Client: What is the target, and how does the starting design sit on it?

Consultant: The target is the Activator of Hsp90 ATPase homologue 1/2-like C-terminal domain-containing protein from Corynebacterium, possibly just one domain of it. The structures and every verdict on binding come from computation, not measurement.

Target sequence: MSEKRASQRKGGGTSVALADARDALDVENFEPTGDIEETDNGRQIVISRELPQAPQVVWGYLADAARISRWFGHCHTMDNPSHMTMVSEDIESSYDVTIAESMPPHYLHLDVNDHQGHDLKLRFYLAEENGQTYLEFHHSVEGVEDQLGLIAPKWELILDRLEIALDGGNINDVRLANYSSQIEHYSGAATLR

Starting design: MLRDFEPLMIKKNKKRYFILFKIGGKVSAKIVTKEELIEIMEELKREGNYEAYEFYKRELEKM

Predicted complex (target, then binder):
Amino acid sequence: MSEKRASQRKGGGTSVALADARDALDVENFEPTGDIEETDNGRQIVISRELPQAPQVVWGYLADAARISRWFGHCHTMDNPSHMTMVSEDIESSYDVTIAESMPPHYLHLDVNDHQGHDLKLRFYLAEENGQTYLEFHHSVEGVEDQLGLIAPKWELILDRLEIALDGGNINDVRLANYSSQIEHYSGAATLR
Amino acid sequence: MLRDFEPLMIKKNKKRYFILFKIGGKVSAKIVTKEELIEIMEELKREGNYEAYEFYKRELEKM
């Protein structure tokens, strides 16, 4: 009688291979909420969030380094207060950020250096809707068209962590692995333009 | 008061417009459709705020 083994092909014990496969299948993946859109500033990654807090509250989490540290990782201002360093080890990102324009509590334009030879433009638009905030985030596409599948899912995560922090939650409830299915969406959107 | 309405910025994303403006020294922002923006423009014109009306008219012509 021939062996009727599971279709496991991995070295090591069968129970270890099954546990590994189950762990991979248990990782929840979140659907993308953004896309590549044409704007007055050219093509942008555009991601939106409806936040129950008023714009002044949301603004405090975008413009204050101590507050940013609650949801992004590590953030501190440099000697020039319009310059910040933002580092997150779990999403492997390091940014030098300059505030290019600020109209509290509704508009923030950041010039960002990602230390990979890219000068990026990030914009946060905060509209008031019924005492709440509609946040629209724009990230420049020029110069990084071939990297949008890596860039945009990270910002989906970052904005989800902002929302979690605003609610007093645990930002580690979401991890970069939860966004890996979004890579194809953003890579495909870039080639379609 | 629409007489005190001062536009600061308008940006278009697809079919929506983010408008940032000041009224009575207080800054506000809204997301509006084109139809809603045109309605705002006509109200500005009716109130005699031709500077604000012309600001949006010029910006829309660029878009």

This 63-residue minibinder lays three strands against a site made mostly of target strands. On the binder's first strand, M9 rests on target Y107 and Y125, K11 lies against Y125, and N13 hydrogen-bonds to E37 and E136. On the second, R16 bonds with target Y134 and E136, F18 meets H106, Y125 and A127, and L20 meets M103 and H106. On the third, A29 forms a backbone hydrogen bond with target E128, and I31 sits on A127 and Y134.

Client: What does K11R do in the first round?

Consultant: It is predicted to leave binding about the same. Arginine lies on target Y125 as lysine does, one long, positive side chain replacing another. Binder K14 gains a salt bridge to target E37, without evident benefit, so K11 stays.

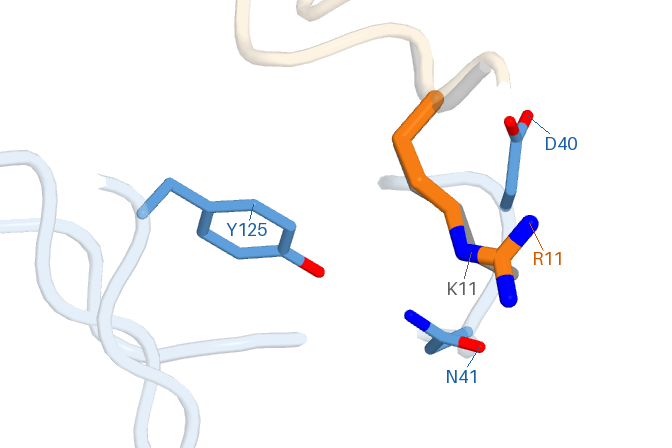
K11R beside target D40, N41 and Y125, with the old side chain gray, the new one orange and target residues blue. The close-ups each come from a single predicted structure, whose polar contacts are dashed; a bond that most other predictions lack is treated as absent in the text.

Client: What about M63L, at the binder's C-terminus?

Consultant: Predicted binding hardly moves. Either side chain only grazes target D40, so this loop position seems to matter little, and methionine stays.

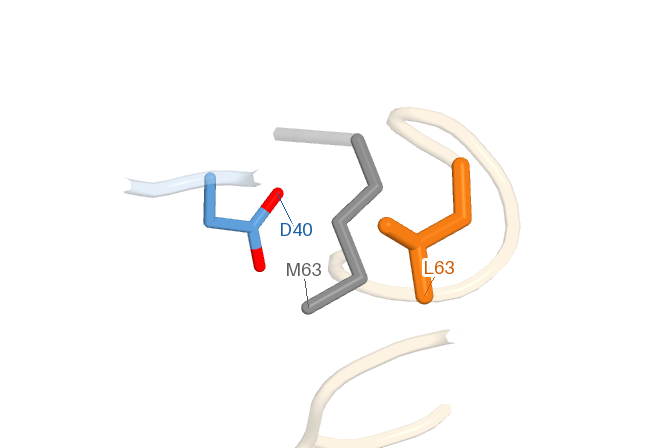
M63L with target D40.

Client: And F18I, on the second strand?

Consultant: That is also predicted to preserve binding. Isoleucine keeps target Y125, gives up H106 and A127, and picks up E136. A smaller hydrophobic group apparently serves here, but offers no advantage, so F18 remains.

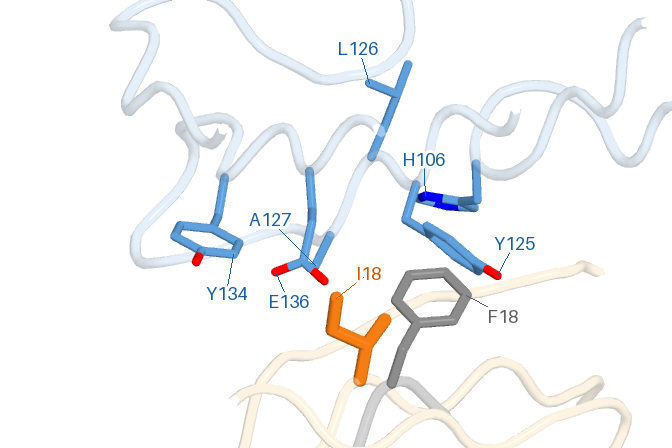
F18I among target H106, Y125, A127 and E136.

Client: How does A29T fare?

Consultant: It is predicted to weaken binding and is dropped. Alanine fits against target H106 while its backbone bonds to E128. Branched threonine may crowd that close approach, but the variant has no reliable modelled placement, so this explanation is tentative.

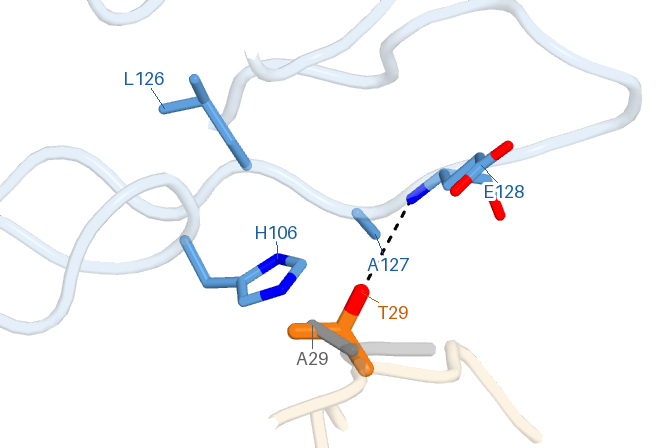
A29T near target H106, A127 and E128.

Client: What happens with V27L, on the third strand?

Consultant: This substitution is predicted to strengthen binding. Valine only brushes target H106, whereas leucine settles against both H106 and M103. Its extra reach probably buries more nonpolar surface. The L27 variant becomes the best design so far.

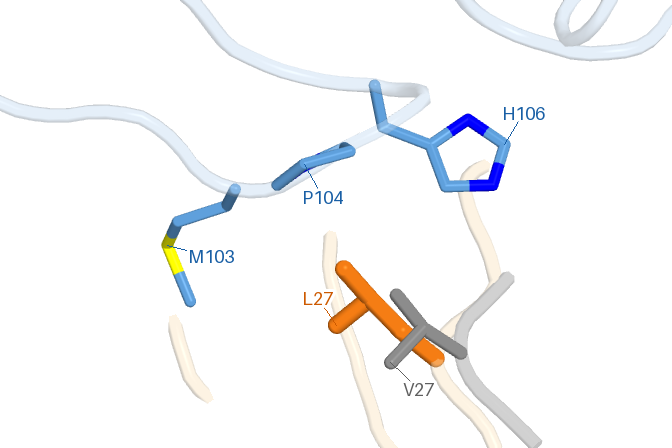
V27L with target M103, P104 and H106.

Client: And K11F on that background?

Consultant: It is predicted to strengthen binding further and is carried forward. Lysine lies against target Y125 alone, while phenylalanine also reaches E136 and H138. A nonpolar group plausibly covers this partly aromatic surface better than a charged one. Elsewhere, binder N13 gains a hydrogen bond to target Y134, and binder L20 loses touch with M103.

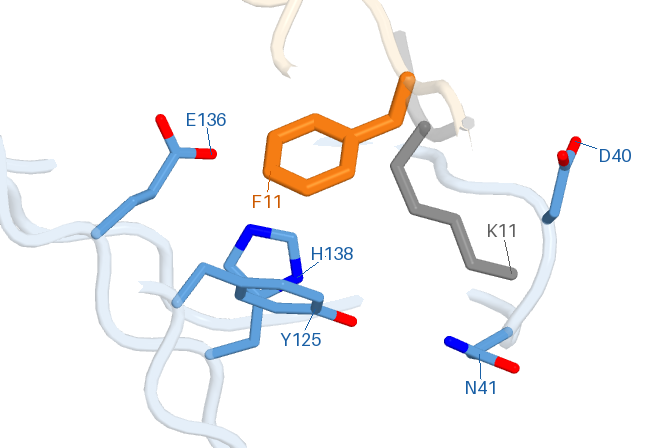
K11F beside target Y125, E136 and H138.

Client: What does I31L bring?

Consultant: No real change in predicted binding. Isoleucine now touches target A127, E129 and Y134, and leucine keeps the latter two. Similar size and hydrophobicity probably make up for the different shape. I31 stays.

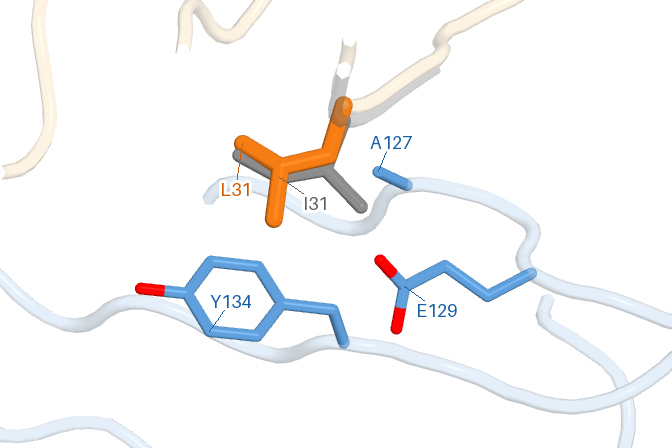
I31L with target A127, E129 and Y134.

Client: How about N13R, on the first strand?

Consultant: Arginine there is predicted to strengthen binding. Asparagine hydrogen-bonds to target Y134 and E136. Arginine gives up Y134, but forms salt bridges with both E37 and E136 and rests against V46. A long, positive side chain seems well matched to the two acids. R13 joins F11 and L27 in the best design so far.

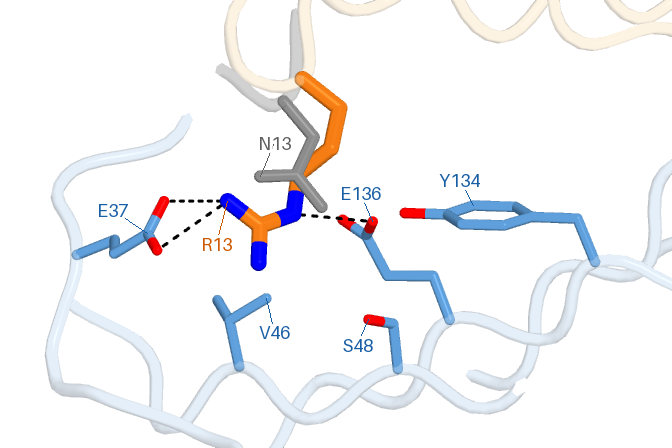
N13R among target E37, V46, Y134 and E136.

Client: What is the outcome of L20A?

Consultant: It is predicted to weaken binding sharply, so leucine stays. Leucine leans on target H106, while alanine makes no lasting contact with the target. Shortening the side chain probably leaves a gap, and might also remove support for neighbouring binder residues.

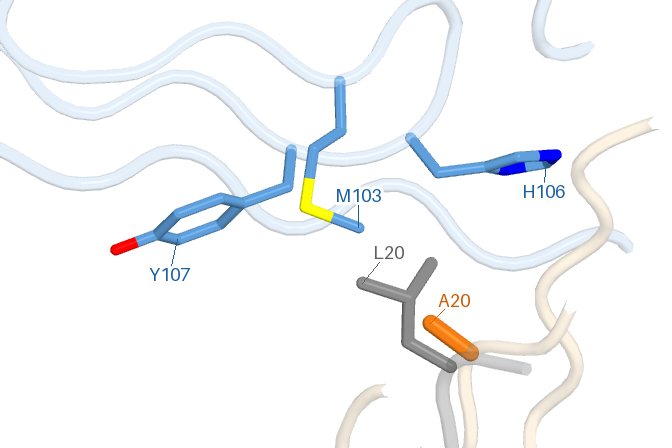
L20A near target M103, H106 and Y107.

Client: And K30R, on the third strand?

Consultant: Binding is predicted to hold steady. Lysine and arginine both merely skim target A127 and E128, and neither forms a salt bridge with that glutamate. The substitution is not kept.

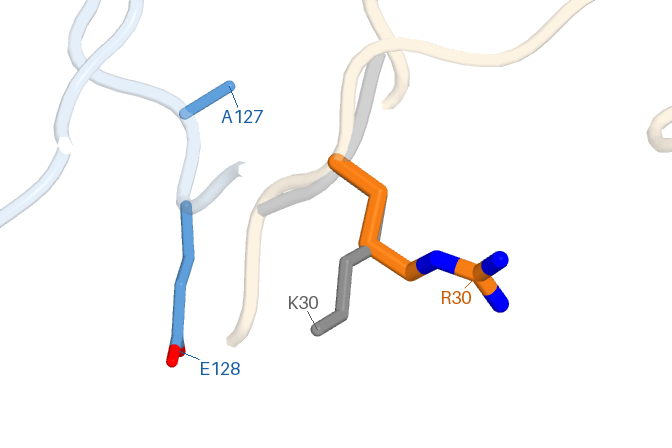
K30R with target A127 and E128.

Client: What about L20N?

Consultant: That is predicted to weaken binding greatly and is set aside. Asparagine loses leucine's contact with target H106 and only grazes M103, while binder A29 loses its contact with target A127. Since asparagine is fairly close to leucine in size, the position appears to need nonpolar character as well as bulk.

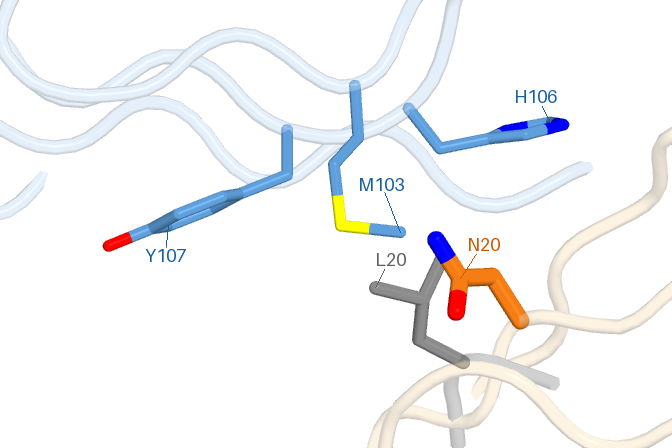
L20N beside target M103, H106 and Y107.

Client: How does R13G compare with the best design so far?

Consultant: It is predicted to weaken binding by a wide margin. Glycine forfeits both salt bridges and the contact with target V46, hardly reaching E136. Along the same strand, binder M9 loses target Y125 and F11 loses E136, and new contacts from F11 to T39 and K14 to E37 do not compensate. Glycine's flexibility may also loosen the strand. R13 stays.

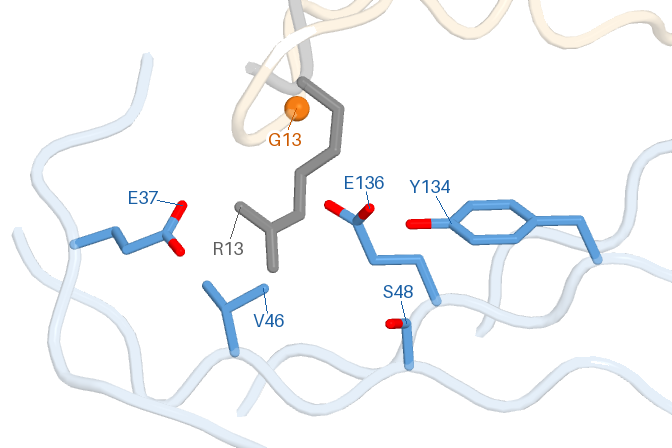
R13G with target E37, V46 and E136.

Client: What does I31D do?

Consultant: It is predicted to weaken binding severely, so it is discarded. Aspartate still touches target Y134, but loses A127 and puts a negative charge near E129. Binder R16 also loses the salt bridge it has by now formed with E129. Charge repulsion and reduced hydrophobic cover could both contribute.

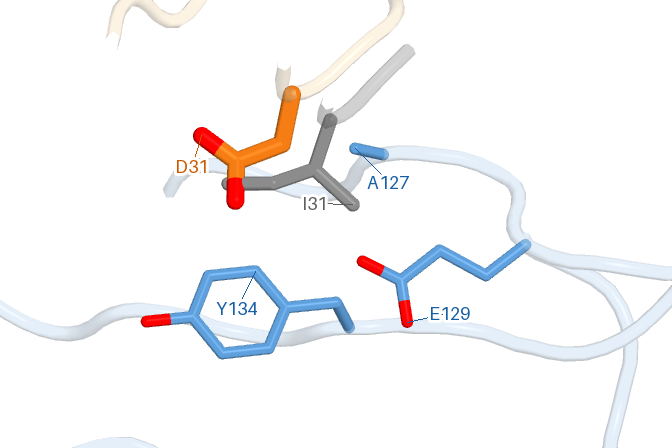
I31D among target A127, E129 and Y134.

Client: And L20S?

Consultant: Serine is predicted to weaken binding steeply and is not adopted. It loses target H106 and holds no other stable contact. Like the alanine and asparagine results, this suggests that a small or polar residue cannot replace leucine here.

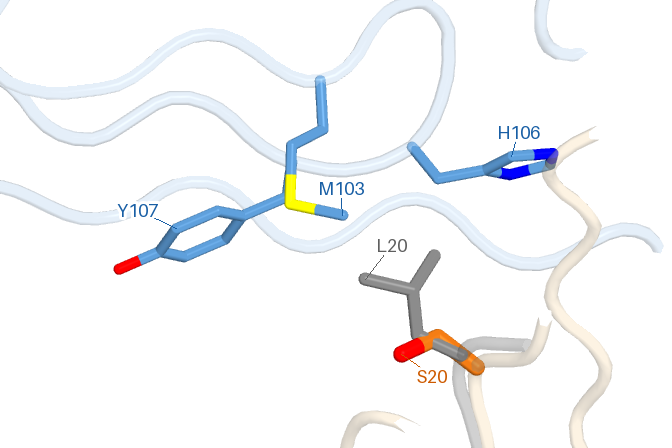
L20S near target M103, H106 and Y107.

Client: What comes of K30Y?

Consultant: It is predicted to leave binding essentially unchanged. Tyrosine rests against target E128, which lysine only skims, while binder F18 loses its contact with target L126. An added contact need not bring a net gain, and K30 remains.

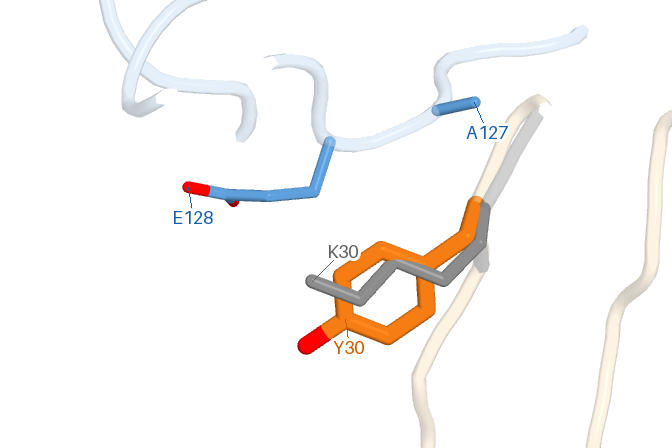
K30Y beside target A127 and E128.

Client: How does I31K turn out?

Consultant: Lysine is predicted to weaken binding markedly, so isoleucine stays. It keeps target Y134 and forms a salt bridge with E129, but loses A127, and binder R16 loses its own bridge to E129. One ion pair simply replaces another. Both charges fare badly while leucine is tolerated, which suggests that hydrophobic character matters most at this position.

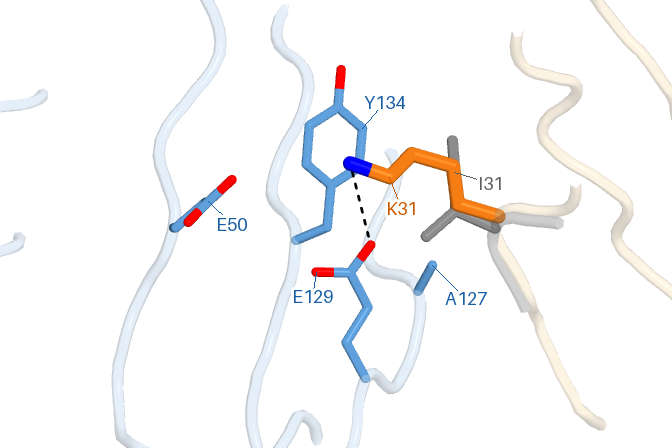
I31K with target E50, A127, E129 and Y134.

Client: And F11L?

Consultant: The substitution is predicted to keep binding about level. Phenylalanine touches target Y125 and E136 in this background, and leucine touches Y125 and H138. The earlier gain over lysine therefore seems to reflect nonpolar bulk more than any need for an aromatic ring. F11 is retained.

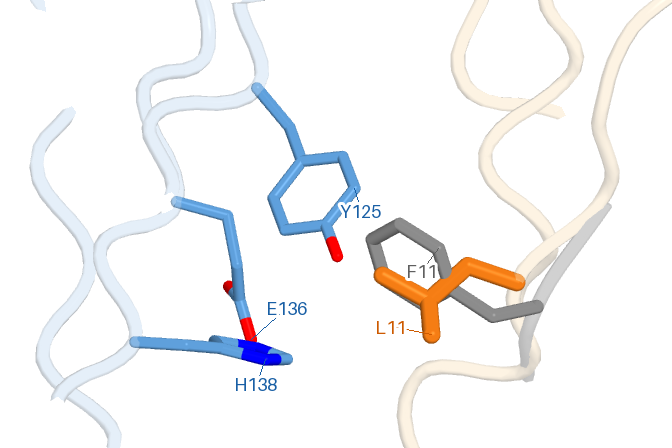
F11L among target Y125, E136 and H138.

Client: Which design is best overall?

Consultant: The one carrying V27L, K11F and N13R. It is predicted to bind far more strongly than the start, and its interface is modelled with confidence.

Final design: MLRDFEPLMIFKRKKRYFILFKIGGKLSAKIVTKEELIEIMEELKREGNYEAYEFYKRELEKM

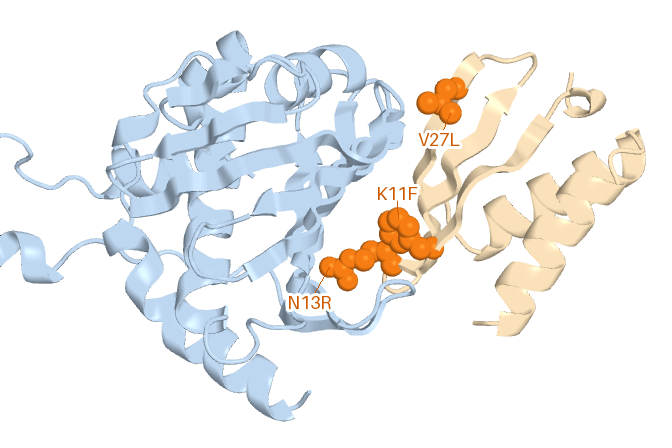
The whole final complex, with the target pale blue, the binder pale orange and the side chains that differ from the start as orange spheres.

Client: So what does this target want from a binder?

Consultant: The predictions favor hydrophobic side chains across the binder's three strands, with positive charge placed at the target's acids. Leucines at binder positions 20 and 27 cover target H106, with L27 also reaching M103. Phenylalanine or leucine at 11 and phenylalanine or isoleucine at 18 suit target Y125, alongside binder M9, which is never varied. Isoleucine or leucine at 31 suits target Y134.

Arginine is favored at binder position 13, where it bridges target E37 and E136. Binder R16 pairs with target E129, though no substitution tests its contribution. Alanine is preferred to threonine at 29, where the two backbones meet, while positions 30 and 63 tolerate the changes tried.

The predictions argue against small or polar residues at 20, glycine at 13, and either charge at 31, even one that can form a salt bridge.